# Nanobody variants against a DUF2218 domain-containing protein

Our target is a DUF2218 domain-containing protein: MRRSRVHHTGRPFARTQESPMPTSLGRATTDAAPRYAKQLASHFGRKIPSEATPDGGHRLTFQQTDVLLQPAADHLLIRVTAPDASALSSIREVVGSHLERFGQRNELSVTWDEPSDD

Our starting binder is a nanobody, numbered sequentially along its chain: EVQLVESGGGVVQPGRSLRLSCAASGFIFSVFDMHWVRQAPGKGLEWIGNINFDGITNYNPSLKSLVTISRDDSTNTLYLQMNSLRAEDTAIYYCARDPGGGPDYSDIEGMDYWGKGTLVTVSS

The two are predicted to dock like this:
Amino acid sequence: MRRSRVHHTGRPFARTQESPMPTSLGRATTDAAPRYAKQLASHFGRKIPSEATPDGGHRLTFQQTDVLLQPAADHLLIRVTAPDASALSSIREVVGSHLERFGQRNELSVTWDEPSDD
Amino acid sequence: EVQLVESGGGVVQPGRSLRLSCAASGFIFSVFDMHWVRQAPGKGLEWIGNINFDGITNYNPSLKSLVTISRDDSTNTLYLQMNSLRAEDTAIYYCARDPGGGPDYSDIEGMDYWGKGTLVTVSS
């Protein structure tokens, strides 16, 4: 009768794993970018780790997803880097919905670039 | 893909309690606001209540004493506890996802994904 052999040749020392971290850029045209960035960071900071950045922006960490809010003179840049497309989509929808509603009086809208691998 | 699956419906006698569950997948559950909405036979949608990402709840005033909404972010599950059920509570019960940020938490148009619903029949 035939015998099956079980072997464990695939156990090298420390395994290096690199996963693509999809990144998406959002833009909202406004001359009040620092105020909206602070408003977003304040709102989510009640539960989500947040820290100010030297450029007057903010970083929010949604578990494994990073959101960088980078104010400029004529827009707010939003950089989302996530472990997968599902997390990326979730965070874009939540951040976008809040920003657009905060800026509703000024008809603020967010446009997102196509996701890319970093 | 986003999925919301309600369960726990069925036939229940008046005066009893029932707990509905909504299993979520395909998105980061913990950052969304979540809602329960019901539709009685031949009627429109009735908002029951919500629970925000930070755990704050809001209820339809007409149902507030009868229902409790909770969430467990570790299991991606939304719950609806209903007490002292009456025949008029017979309905299809839906869970729904809301990205949040709106000033009117009862606005059904803010809910972007819905489950298929679970039927609750209150009957002797």

Every structure here, and every gain, loss or lack of change, is a computed estimate rather than a measurement.

1. We begin with F32N, in the binder's CDR1, which scores above the starting design. The phenylalanine lies against target S90 and V94, whereas the asparagine only grazes target H98. The binder repositions, losing its backbone hydrogen bonds to target S86 and S90, while its I28 and V31 reach target V94 and V31 also meets target F44. Any benefit probably comes from that rearrangement, since the asparagine does so little itself. This variant becomes the running best.

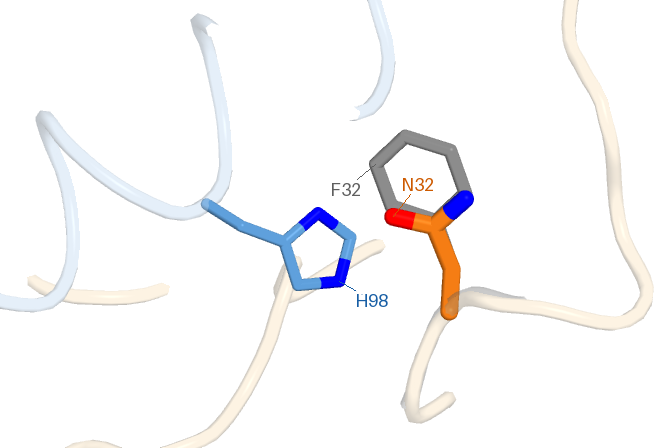
F32N beside target H98, with the old side chain in gray, the new one in orange and the target in blue. Throughout, dashed lines are the polar contacts of just the one model drawn; only those that persist from model to model count as bonds in the text.

2. Next comes N52D, in CDR2, and predicted binding is weaker. Neither asparagine nor aspartate keeps in contact with the target, so the contacts do not explain why adding this negative charge has a cost. We keep N52.

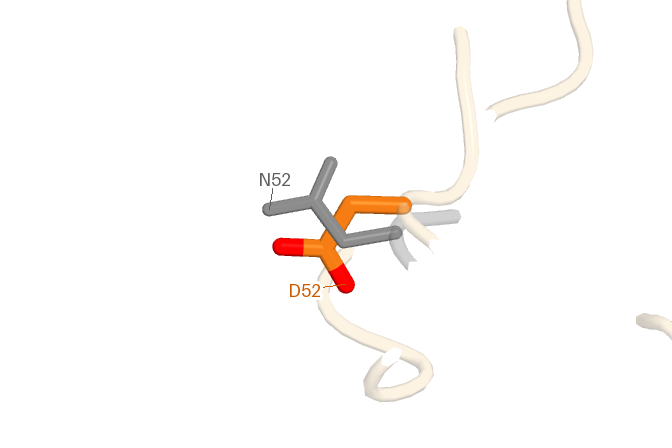
N52D, with no target residue near enough to be drawn.

3. G100S, in CDR3, is predicted to be severely damaging. The glycine brushes target H43, R101 and F102. Serine makes firmer contact with target F102, but the binder moves and its V31 leaves target F44. The loop may need a backbone shape or a close approach that glycine, with no side chain, allows most easily. We keep G100.

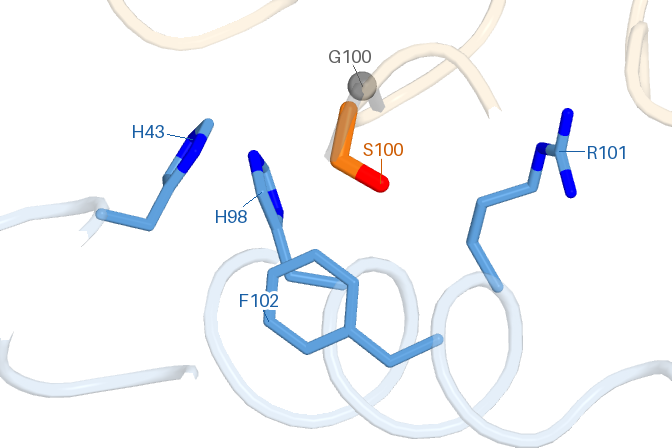
G100S with target H43, H98, R101 and F102.

4. Now take I28L+N32F+P103E+Y105P, which together score above the running best. In CDR1, isoleucine 28 rests on target S90 and V94, while the leucine meets target I91 and forms a backbone hydrogen bond with S90. The restored phenylalanine 32 trades a light touch on target H98 for its place against S90 and V94. As the binder resettles, its G26 and S30 form hydrogen bonds with target S86 and Q63, its V31 moves from target F44 to F62, and further contacts with target H98 go. Positions 103 and 105, in CDR3, have no lasting target contact before or after. We cannot credit any one substitution, and all four enter the running best.

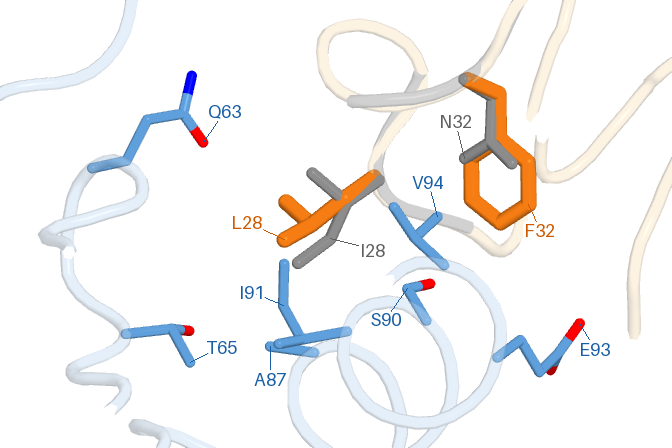
I28L+N32F with target Q63, T65, A87, S90, I91, E93 and V94.

5. With P99K, in CDR3, predicted binding is much weaker. Proline sits against target S97. The lysine makes a backbone hydrogen bond there instead, and binder G100 loses its own bond to that serine. A long, positively charged side chain may be unwelcome so near target R101, though that is an inference. Proline stays.

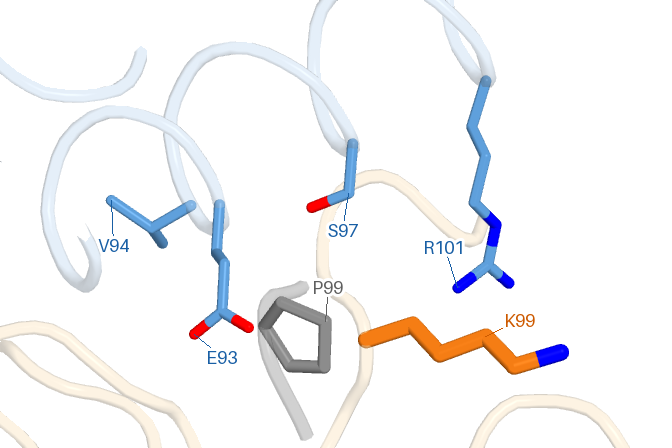
P99K with target E93, V94, S97 and R101.

6. Further along the loop, G102F scores below the running best. Glycine only skims target R101, and the new ring lies against it. Aromatic rings often pair well with arginine, but here the added contact may not repay the loss of a flexible glycine. We leave this substitution behind.

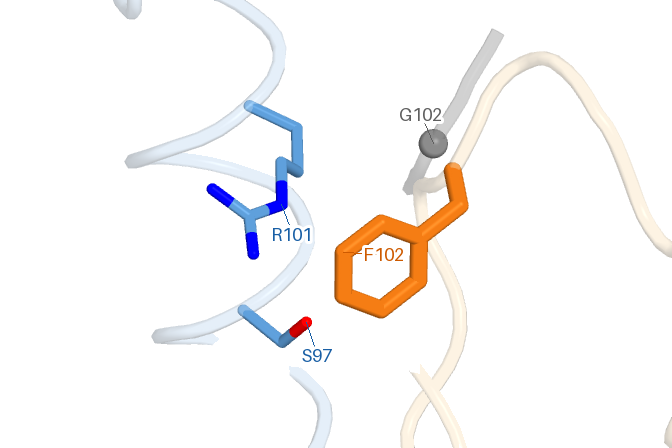
G102F with target S97 and R101.

7. I108L, also in CDR3, is predicted to be tolerated, with essentially no change. Neither residue engages the target steadily, and the two are alike in size and hydrophobicity, so there is presumably little to disturb. The running best retains I108.

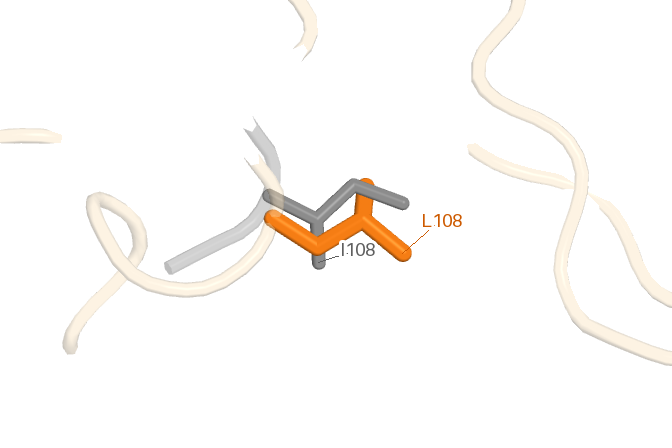
I108L, with no target residue within drawing distance.

8. Back in CDR1, V31Y is predicted to be advantageous. Valine touches target F62, I91 and V94. Tyrosine keeps F62 and V94, extends to target F44 and K47, and makes a backbone hydrogen bond with target H98. The binder adjusts, giving up hydrogen bonds to target S86, S90 and Q63. In exchange, its L28 reaches target V94, its F32 meets target H98, and its S30 gains a backbone hydrogen bond with target K47. The larger ring seems to fill this aromatic, hydrophobic patch more fully. Because the substitution comes alone, we can assign it the gain, and it joins the running best.

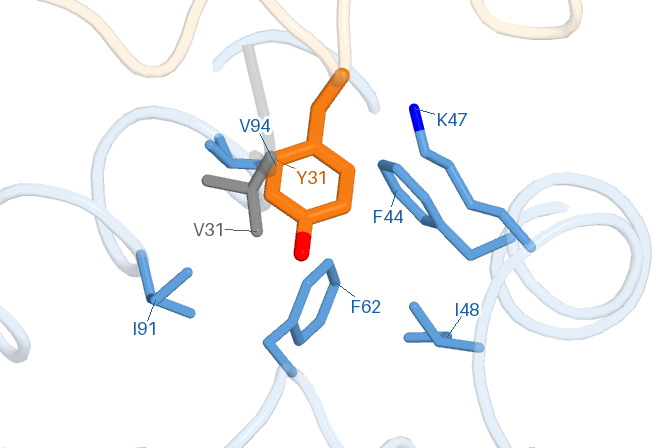
V31Y with target F44, K47, I48, F62, I91 and V94.

9. D98E, in CDR3, scores level with the running best. Both acids form a salt bridge with target R101, and a backbone hydrogen bond to target H98 simply passes from binder P99 to G100. The site appears to accept either length of acidic side chain. We stay with D98.

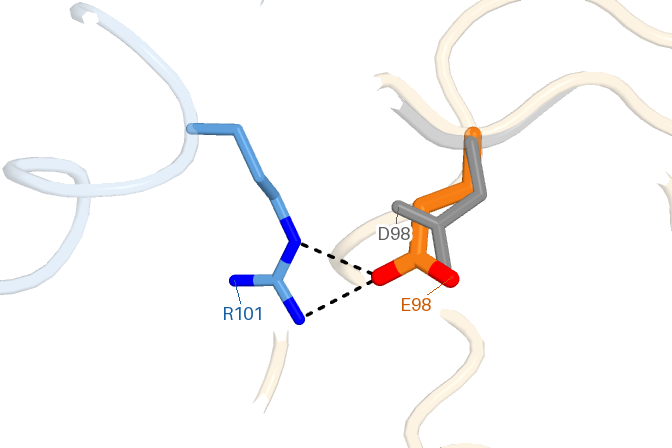
D98E with target R101.

10. This step combines L28I+Y31V+F32Y+G102D, and predicted binding is weaker. In CDR1, position 28 loses target I91, and position 31 loses target F44, K47 and F62. Tyrosine 32 keeps the ring contacts with target V94 and H98 and adds a hydrogen bond to target S97. In CDR3, aspartate 102 turns a faint contact with target R101 into a salt bridge. Perhaps these polar additions cannot make up for the lost packing, but we cannot separate the four effects. None is carried forward.

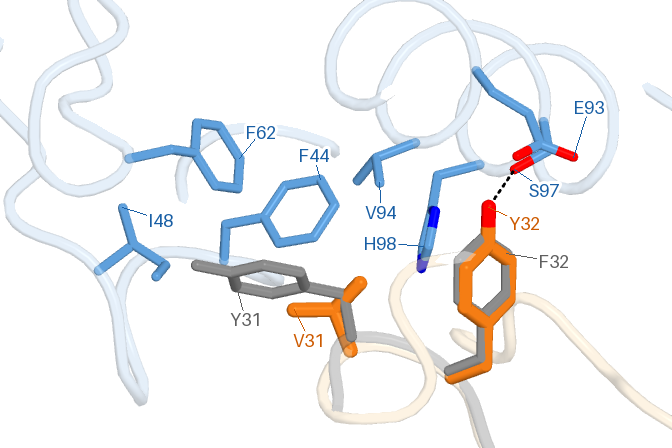
Y31V+F32Y with target F44, I48, F62, E93, V94, S97 and H98.

11. In CDR2, F53L leaves predicted binding about the same. Phenylalanine lies against target H43, R46 and K47. Leucine keeps H43 and K47 and exchanges R46 for target F44. It also makes a backbone hydrogen bond with K47, while binder S30 loses one. A sizeable hydrophobic side chain seems sufficient here, aromatic or otherwise. F53 remains in the running best.

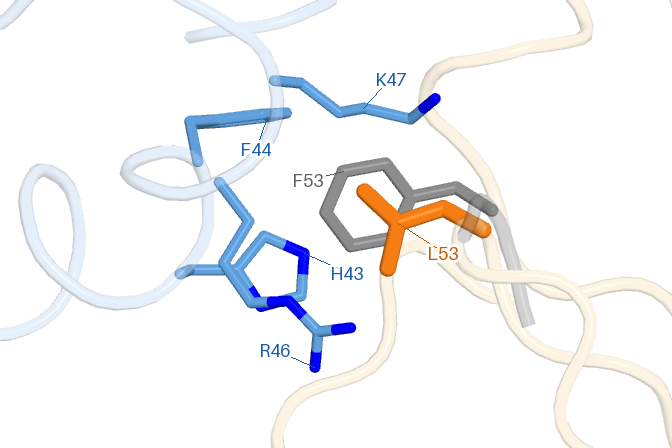
F53L with target H43, F44, R46 and K47.

12. F32T, in CDR1, scores far below the running best. The ring covers target V94 and H98, and the short threonine holds on to neither, which plausibly accounts for the drop. But remember that asparagine scores above phenylalanine in step 1, where the binder has I28 and V31 and finds new contacts by moving. No such compensation appears here, so the ring's value probably depends on its neighbors. We keep F32.

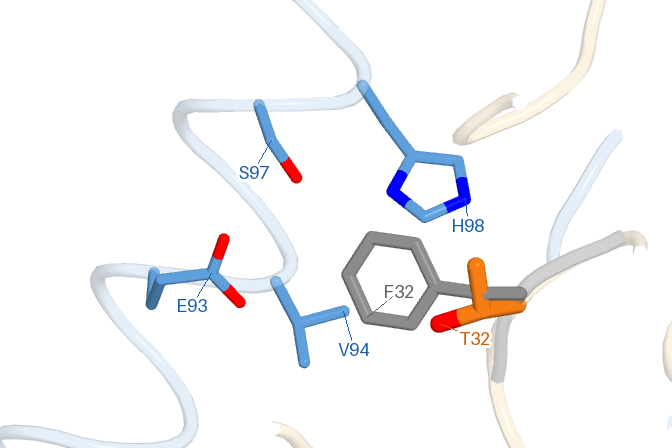
F32T with target E93, V94, S97 and H98.

13. G100L, in CDR3, is predicted to be damaging. Leucine presses against target R101 and F102, which glycine only brushes, but binder E109 loses its backbone hydrogen bond with target Q104. The much smaller serine also scores below glycine, so bulk alone is an unlikely explanation. Both results suggest a loop that favors having no side chain here, and glycine stays.

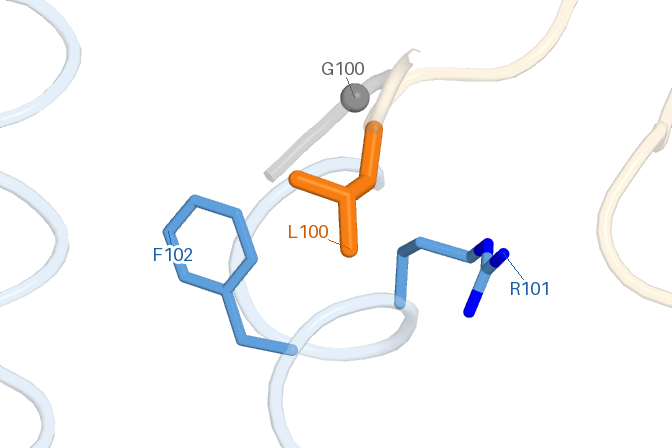
G100L with target R101 and F102.

14. Predicted binding is weaker with F27Q, in CDR1. Phenylalanine makes only a glancing contact with target E93, and glutamine makes none that lasts. Next door, binder L28 slips off target I91 and picks up E93. The ring may therefore help indirectly, by holding CDR1 in shape. We retain it.

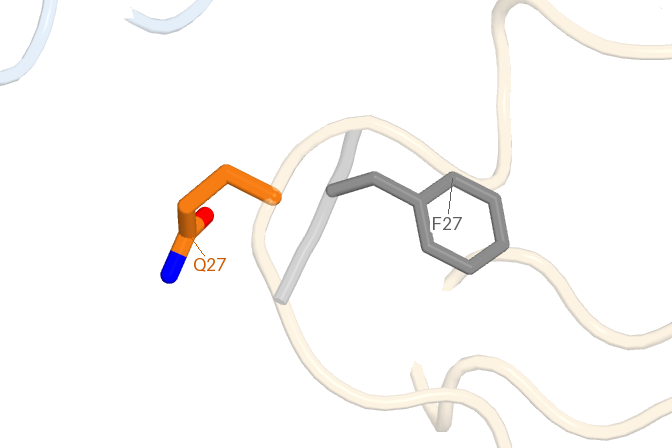
F27Q, with no target residue close enough to appear.

15. P99Q, in CDR3, is predicted to be tolerated, scoring about the same as the running best. Glutamine preserves proline's contacts with target S97 and R101, lets go of target H98, and makes its backbone hydrogen bond with S97 instead. The salt bridge to target R101 passes from binder D98 to D107, among other exchanges that appear to balance. Proline is thus replaceable in this setting, which hints that charge contributes to lysine's cost in step 5. The running best keeps P99.

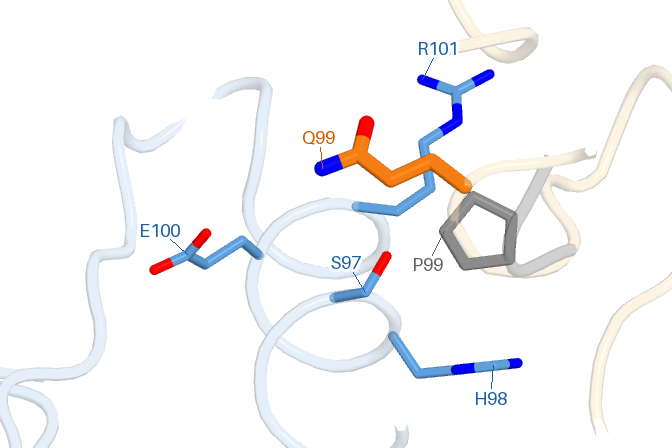
P99Q with target S97, H98, E100 and R101.

16. Y31V+I56T+D98A+G110F scores below the running best. In CDR1, valine 31 touches target F62, I91 and V94 but gives up F44, K47 and the bond to H98. In CDR3, alanine 98 cannot form the salt bridge to target R101, and phenylalanine 110 only grazes that arginine, as glycine does. Position 56, in CDR2, stays out of steady contact. The binder also moves, regaining hydrogen bonds to target S86 and S90. The lost ring and salt bridge are reasonable suspects, though this step isolates neither, and we keep none of the four.

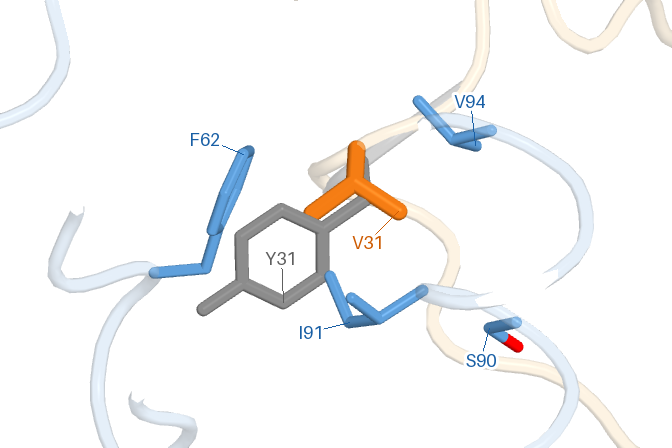
Y31V with target F62, S90, I91 and V94.

17. With Y31D+G101R+D107K+G110D, predicted binding is much weaker. The binder docks in a different arrangement. Its residue 31, now aspartate, leaves the patch around target F44, F62 and V94 for target Q39, H43 and F102 and a salt bridge with target R46. In CDR3, the new arginine 101 replaces glycine's light contacts with a salt bridge to the target's own D31, packing against target A32, R35 and Y36, and a backbone hydrogen bond to target N106. Binder D110 pairs with target R105, while binder K107 has no stable partner. These charge pairs apparently fail to replace the hydrophobic contacts, although no single substitution can be blamed. The running best stands.

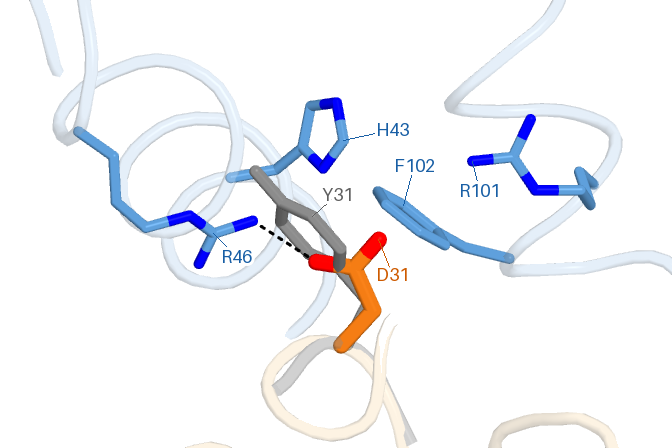
Y31D with target H43, R46, R101 and F102.

18. F32E, in CDR1, is predicted to be severely damaging. The ring's contacts with target V94 and H98 disappear, and the glutamate brings a negative charge close to target E93. Binder Y31 also loses target K47, although binder F53 gains target F44. Repulsion may contribute, but neutral threonine also scores far below phenylalanine in this setting, so lost packing is the likely common cause. F32 stays.

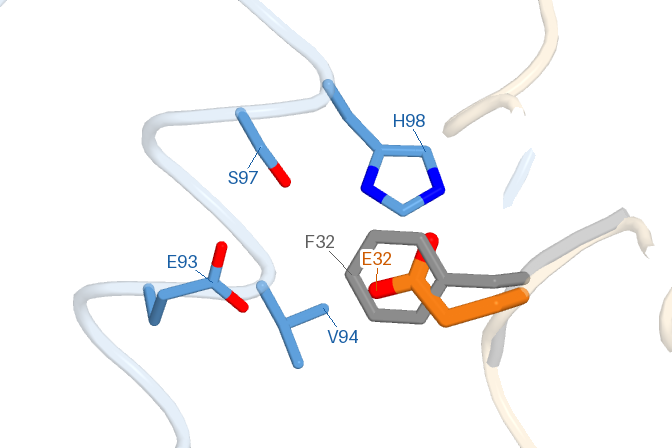
F32E with target E93, V94, S97 and H98.

The best design overall is the one from step 8, which differs from the start by I28L+V31Y+P103E+Y105P. It scores far above the starting design, and its interface is predicted with confidence.

Here is its sequence: EVQLVESGGGVVQPGRSLRLSCAASGFLFSYFDMHWVRQAPGKGLEWIGNINFDGITNYNPSLKSLVTISRDDSTNTLYLQMNSLRAEDTAIYYCARDPGGGEDPSDIEGMDYWGKGTLVTVSS

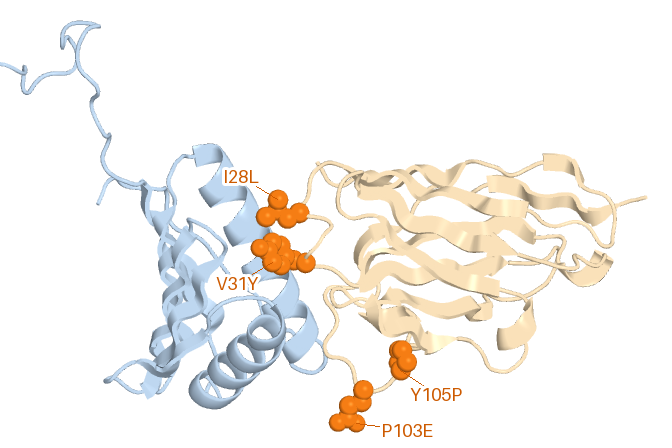
The whole final complex, with the target in pale blue, the binder in pale orange and the side chains that differ from the start as orange spheres.

So what does this target want from a binder? The predictions favor a hydrophobic CDR1 gathered around target V94. The clearest evidence is for tyrosine at binder position 31, reaching target F44, K47 and F62. Beside it, they favor phenylalanine at 32, covering target V94 and H98. Binder L28 lies along target S90, I91 and V94, though its contribution is never isolated, and binder F27 seems to support the loop.

Around that core, binder position 53 accepts phenylalanine or leucine against target H43 and K47, position 98 takes either acid opposite target R101, and position 99 takes proline or glutamine against target S97. The model also pairs binder D54 with target R46 and binder R97 with target E93, although no step tests those salt bridges.

The predictions favor keeping the binder's N52 and its glycines at 100 and 102, even where a larger residue adds contact. Above all, they favor avoiding lysine at 99, serine at 100 and, once Y31 is in place, threonine or glutamate at 32.